# Side-chain swaps in a minibinder for a DUF2190 family protein

Our target was a DUF2190 family protein.

Target sequence: MGNVFVKSGHVRDILSDATTTVTGAWQFKDAPKAAIQATVVGTGAVTATIVIEASNDGTYALATVIGTITLSGTTSDSDGFTTDAPWKFIRARITAISGTSATVNVTASA

Starting binder sequence: MSIERQIRISLDNIEDYGGDMSEEEGERFVRAAAASLAETYSAAERRRYVRELRRAFREVNRRARRAAQ

A model of the two together, with the target as the first chain:
Amino acid sequence: MGNVFVKSGHVRDILSDATTTVTGAWQFKDAPKAAIQATVVGTGAVTATIVIEASNDGTYALATVIGTITLSGTTSDSDGFTTDAPWKFIRARITAISGTSATVNVTASA
Amino acid sequence: MSIERQIRISLDNIEDYGGDMSEEEGERFVRAAAASLAETYSAAERRRYVRELRRAFREVNRRARRAAQ
């Protein structure tokens, strides 16, 4: 019999060190809940818009927007949201990004 | 974001969850994920992505078969 220690709070990258607009690949969301967080960091004023989409079949044509994260800061910003919906797949898209050295990271924790 | 980072993110995702998928489900996933990349990445980059993910699914499936013996 192993230990009864239950691991939780897995953090996975959805987009990593993105500096341009980009559509990330679909990722499995194998959990009923997730917290999704986006950050932008730069050397001066930064902005970014990140759209989180979900799908049960992973096709682009069937994607549903489940959240839009709008970031604006003097050198950085972060924001996020939670979802209780049991979507099979999620992805992140950066639809706008500005600022010197502006770099976006998007993560999900379940 | 480089294609190498897209590959790494997807390989980590497959390592965590891919063993629960049938071969058919895995192939559908790889095709859908690669289609997501069409706006940003070249055809050569997308072919590399598909190749790496197919390899990852074969490896997780091989491990699952050995564990079931």

All the structures and binding effects here were predicted by computation, and none was measured.

## Y49F

For the Y49F mutant, predicted affinity rose relative to the starting design. In the binder's third helix, tyrosine had only grazed target A25, whereas phenylalanine packed against it. Losing the hydroxyl probably made the ring a better neighbour for that small, nonpolar side chain. Binder S10 also gained a hydrogen bond to target Q27. This mutant became our baseline, the design on which further swaps were made.

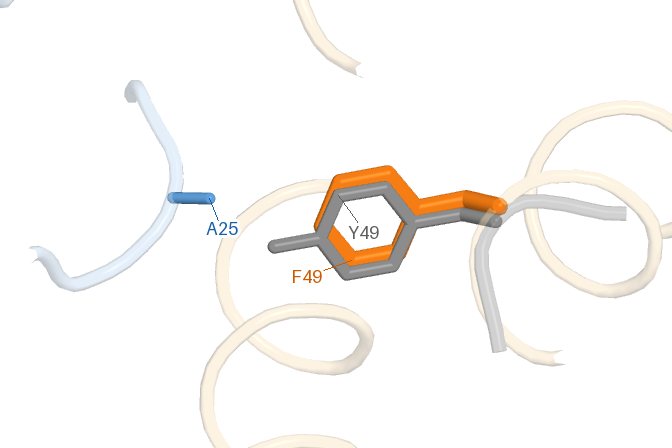
Y49F beside target A25, with the old side chain gray, the new one orange and the target blue. Throughout, dashed lines are the polar contacts of just the one model drawn; the text follows the consensus of the predictions, so the two can differ.

## I14T

Compared with the baseline, I14T was predicted to preserve affinity. In the first helix, isoleucine had made no lasting target contact, and threonine merely brushed target F28. Next door, binder N13 traded its contacts with F28 for hydrogen bonds to target Q27 and the D13 backbone, perhaps an even exchange. The baseline kept I14.

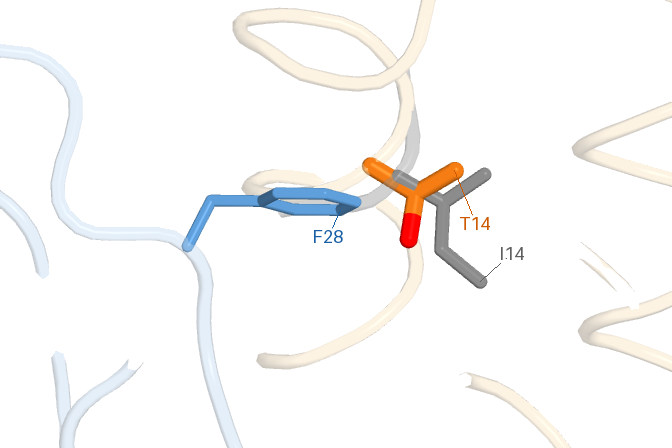
I14T near target F28.

## I9M, N13E and A32G

As far as predicted binding went, I9M, N13E and A32G together were severely detrimental. Binder I9 had rested on target D13, I14 and L15, binder N13 had hydrogen-bonded to the target's F28 backbone, and binder A32 had met target Y60. The mutant could not be placed reliably, so we had no new contacts to tell us which swap mattered. None was kept.

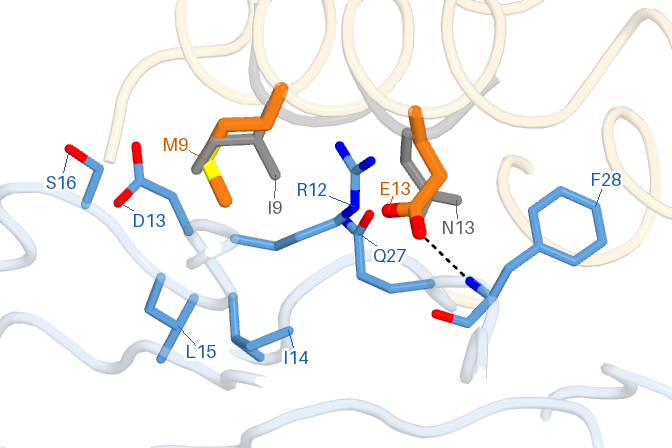
I9M and N13E with target residues R12 through S16, Q27 and F28.

## M1I and F49Y

With M1I and F49Y, computed affinity fell far below the baseline. The binder's N-terminal methionine had lain against target L15, S16 and A18, and its F49 against target A25. No trustworthy complex emerged for the mutant. The restored hydroxyl plausibly contributed, and branched isoleucine may have fitted less well than flexible methionine. Both swaps were dropped.

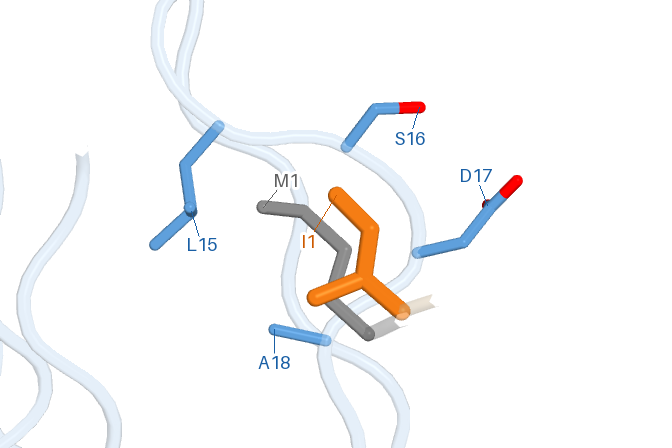
M1I beside target L15, S16, D17 and A18.

## F49Y and F57M

F49Y with F57M was predicted to reduce affinity compared with the baseline. Both third-helix positions loosened their hold: tyrosine only skimmed target A25, and methionine lost the packing that binder F57 had made against target F28. Either loss of nonpolar contact could have contributed, and the baseline stood.

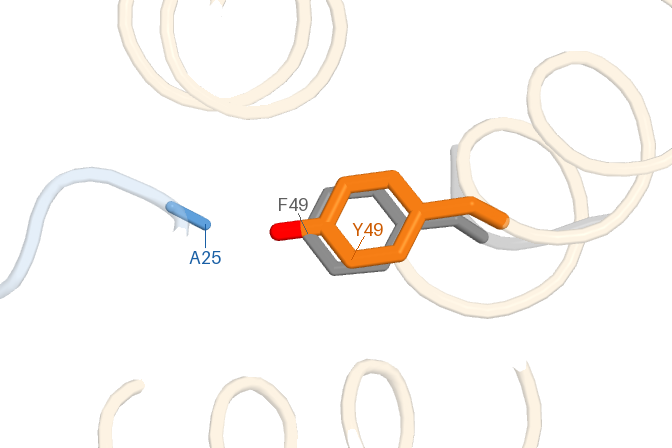
F49Y next to target A25.

## A33S and T40N

For modelled binding, A33S and T40N together were beneficial. In the second helix, S33 kept the contact with target A25 and added a hydrogen bond to the target's W26 backbone. Binder N40 likewise stayed against target V22 while bonding to the backbone of target T23. Both apparently supplied polar partners for an exposed loop backbone, although neither was tested alone. The pair joined the baseline.

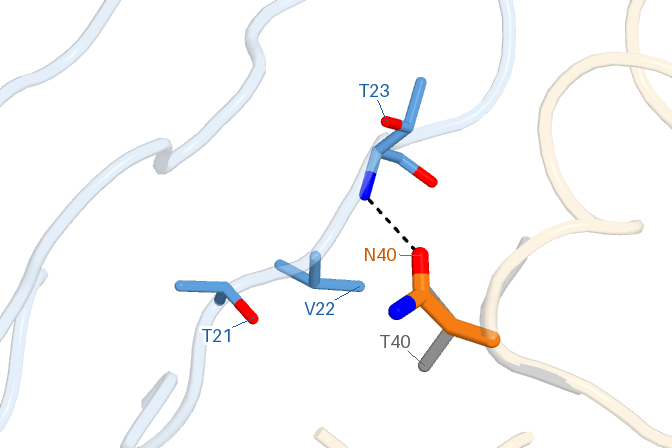
T40N alongside target T21, V22 and T23.

## F29L and R66E

For the mutant carrying F29L and R66E, predicted affinity stayed level with the baseline. In the second helix, F29 had touched target W26, Q27, F28 and F89. The smaller leucine retained W26 and F89, which may have been enough hydrophobic contact. Binder position 66, in the third helix, did not engage the target with either charge. Neither swap was carried forward.

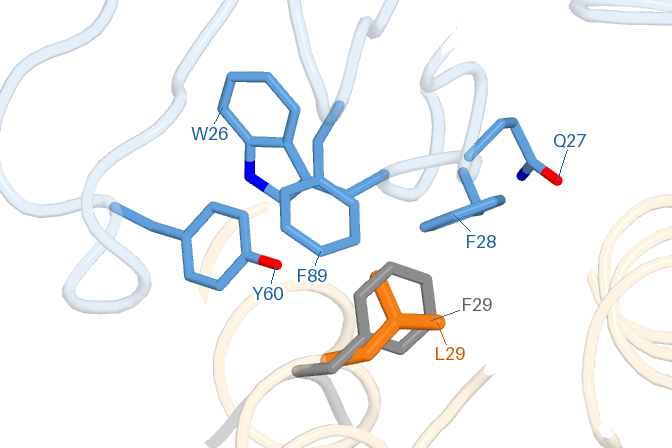
F29L among target W26, Q27, F28, Y60 and F89.

## R5Q, L37I and V50A

R5Q, L37I and V50A were together predicted to enhance affinity over the baseline. Yet binder position 5 gave up a salt bridge to target D17, I37 touched target G24 and A25 just as leucine had, and position 50 stayed out of contact.

So where might the gain have come from? Binder R8 formed a salt bridge with target D13, binder S36 bonded to the target's G24 backbone, and binder Q6 moved its hydrogen bond from the backbone of target A25 to that of T23. That rearrangement may have outweighed the loss, but we could not credit any single swap. All three entered the baseline.

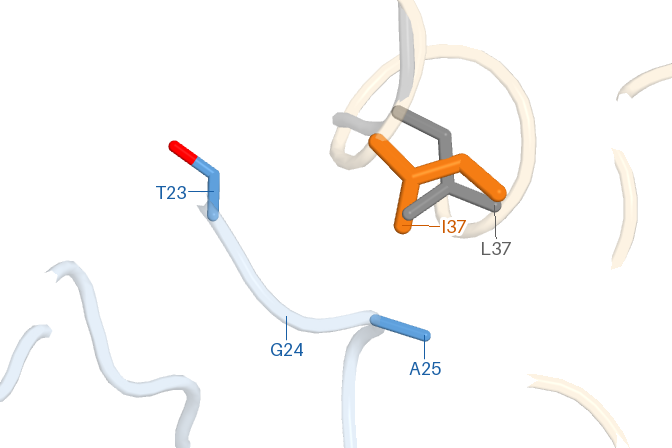
L37I by target T23, G24 and A25.

## G18D, F29L and S33Y

In terms of predicted binding, combining G18D, F29L and S33Y was detrimental. Binder D18, in a loop, barely reached the target's N-terminus, and L29 lost contact with target W26. Binder Y33 packed against target W26 and F89 but lacked serine's backbone hydrogen bond, while binder S36 lost its bonds to target G24 and R91. The bulky tyrosine may have disturbed this close polar fit. The baseline was unchanged.

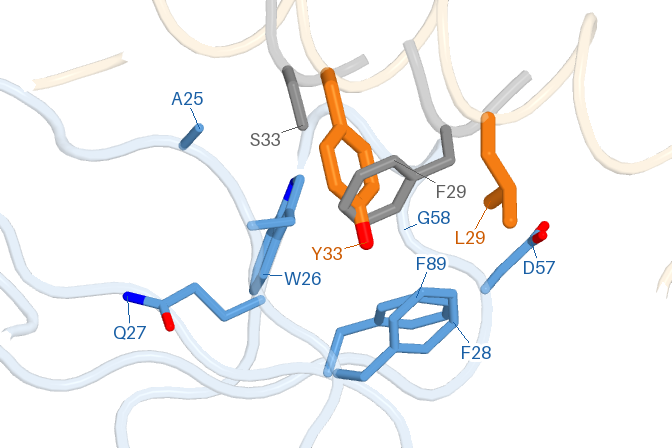
F29L and S33Y with target residues including A25, W26, F28 and F89.

## F49Y

With F49Y alone, computed affinity fell relative to the baseline. Packing against target A25 dwindled to a light touch, and no other contact changed. Here we had the first swap run backwards in isolation, supporting the idea that a hydroxyl suited this nonpolar spot poorly. F49 stayed.

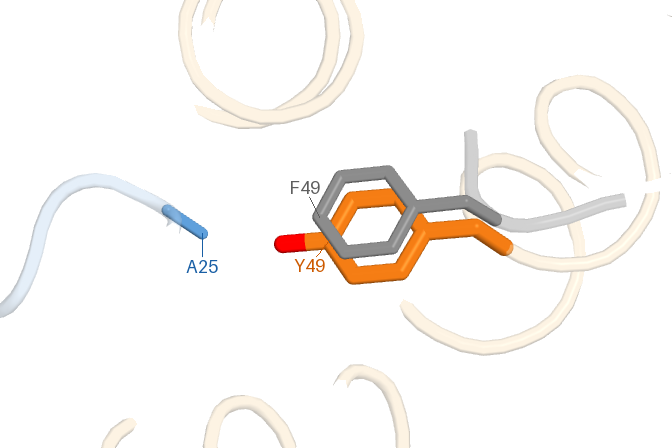
The F49Y swap and target A25.

## I14E

Against the baseline, I14E was predicted to reduce affinity. Binder I14 had by now been lightly touching target F28. Glutamate lost that touch, and binder F57 also came away from F28. Since threonine had been tolerated earlier, the trouble was perhaps a charge near this aromatic patch, more than polarity itself. The swap was discarded.

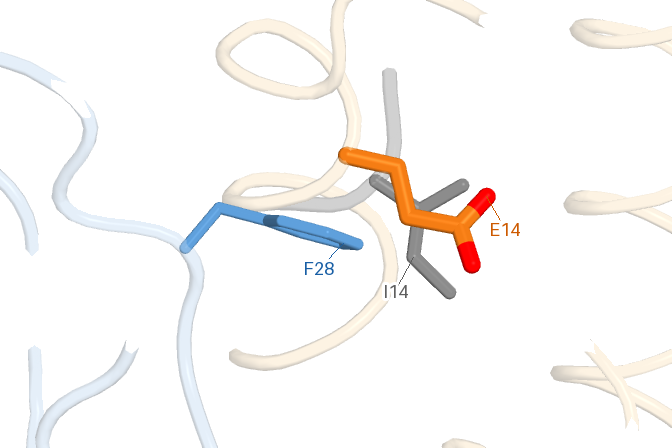
I14E near target F28.

## I9S, A32I and N40Y

As for modelled binding, I9S, A32I and N40Y were jointly detrimental. Binder S9 exchanged packing across target D13, I14 and L15 for hydrogen bonds to target Q27 and the D13 backbone. Binder Y40 made the opposite trade, losing bonds to the target's T21 and T23 backbone while packing there. Binder position 32 shifted from target Y60 to W26, G58 and F89, and binder R8 lost its salt bridge. The new contacts apparently failed to repay the losses, so the baseline remained.

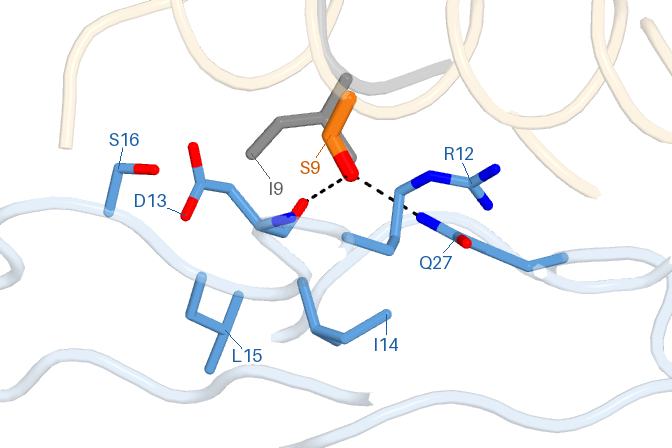
I9S with target R12 through S16 and Q27.

## I9T, D16E and F49L

For the I9T, D16E and F49L mutant, predicted affinity dropped steeply from the baseline. Binder T9 no longer reached target L15, and L49 lost target A25. In the first helix, D16 had made a salt bridge to target R12 and a hydrogen bond to target H10. Glutamate kept neither, suggesting that length mattered as well as charge. Binder N13 also let go of target F28. With the damage so widespread, no single cause stood out, and nothing was kept.

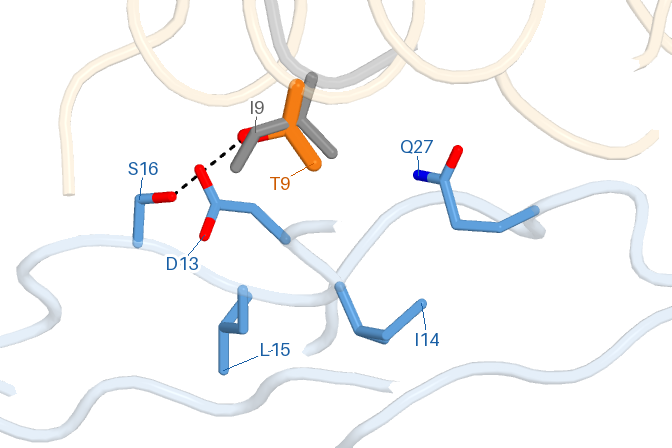
I9T facing target D13 through S16 and Q27.

## I9S, S33I and N40T

I9S, S33I and N40T were predicted to reduce affinity sharply compared with the baseline. The mutant's position on the target was too uncertain for us to read its contacts. Chemically, the swaps removed a hydrophobic side chain at binder position 9 and replaced the serine and asparagine that had bonded to the target's loop backbone, possibly weakening both regions at once. The baseline held.

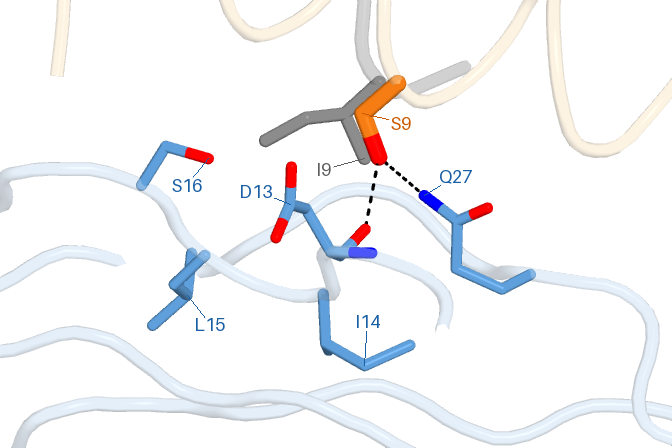
I9S shown with target D13, I14, L15, S16 and Q27.

## I9V, Y17F and F29L

As far as expected binding went, I9V, Y17F and F29L together were detrimental. The shorter valine lost target L15. Binder F17 kept target F28 and D30 and added R12, while binder L29 added target Y60. Because F29L had appeared in a neutral mutant, the lost reach at position 9 was a plausible suspect, though the missing hydroxyl at 17 could also have mattered. These swaps were left behind.

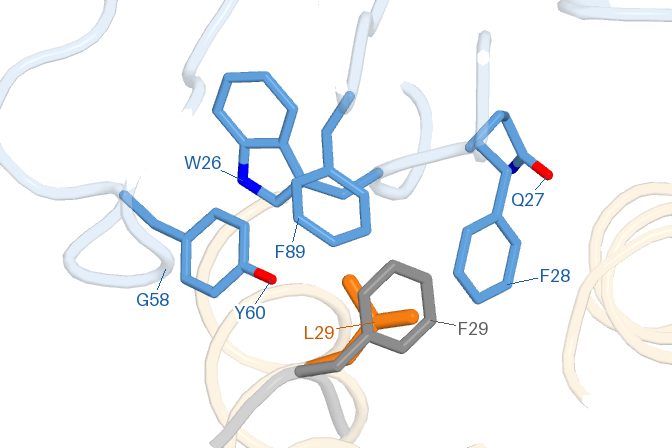
F29L amid target W26, Q27, F28, G58, Y60 and F89.

## R8K and S10Y

With R8K and S10Y, predicted affinity fell far below the baseline. In the first helix, R8 had formed a salt bridge with target D13 and a hydrogen bond with target S16, while S10 had just brushed target A25 and Q27. No dependable binding arrangement was found. Lysine may have failed to reproduce arginine's bonding, or tyrosine may have crowded the interface. Neither was adopted.

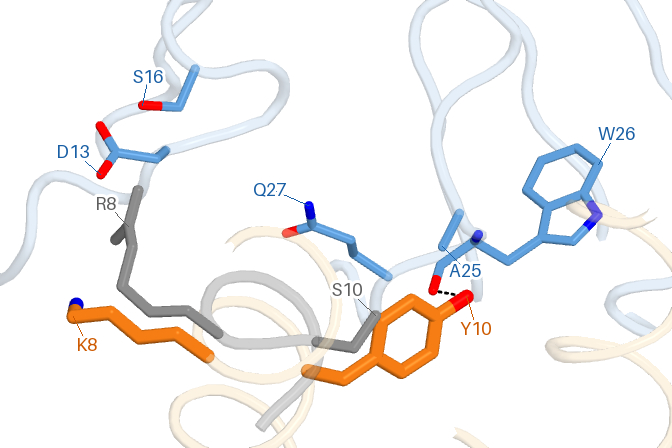
R8K and S10Y with target D13, S16, A25, W26 and Q27.

## R5Q, A33S, L37I, T40N, Y49F and V50A together

The best design carried these six swaps. It was predicted to bind far better than the starting design, with a confidently modelled interface.

Final binder sequence: MSIEQQIRISLDNIEDYGGDMSEEEGERFVRASAASIAENYSAAERRRFARELRRAFREVNRRARRAAQ

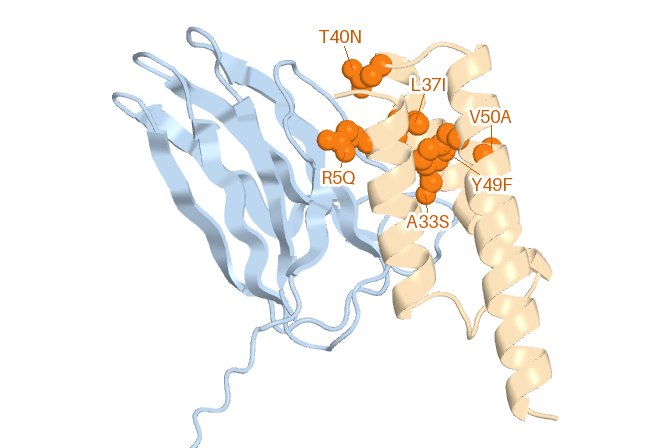
The whole final complex, with the target pale blue, the binder pale orange and side chains that differ from the start as orange spheres.

So what did this target want? Along the binder's first helix, the predictions favored isoleucine at 9, reaching across target D13 to L15, with polar partners around it: arginine at 8 for target D13, asparagine at 13 for target Q27 and the F28 backbone, and aspartate at 16 for target H10 and R12.

Along the second helix, they favored the compact polar side chains of S33, S36 and N40, bonding to the target's loop backbone between T21 and W26. Hydrophobic packing completed the interface, with binder Y17, M21, F29 and F57 around target F28, and binder I37 and F49 against target A25.

The clearest things to avoid, each tested alone, were tyrosine at binder position 49 and glutamate at 14. More tentatively, since these swaps came in groups, the predictions disfavored replacing binder I9, putting bulk at 10 or 33, and lengthening the acid at 16.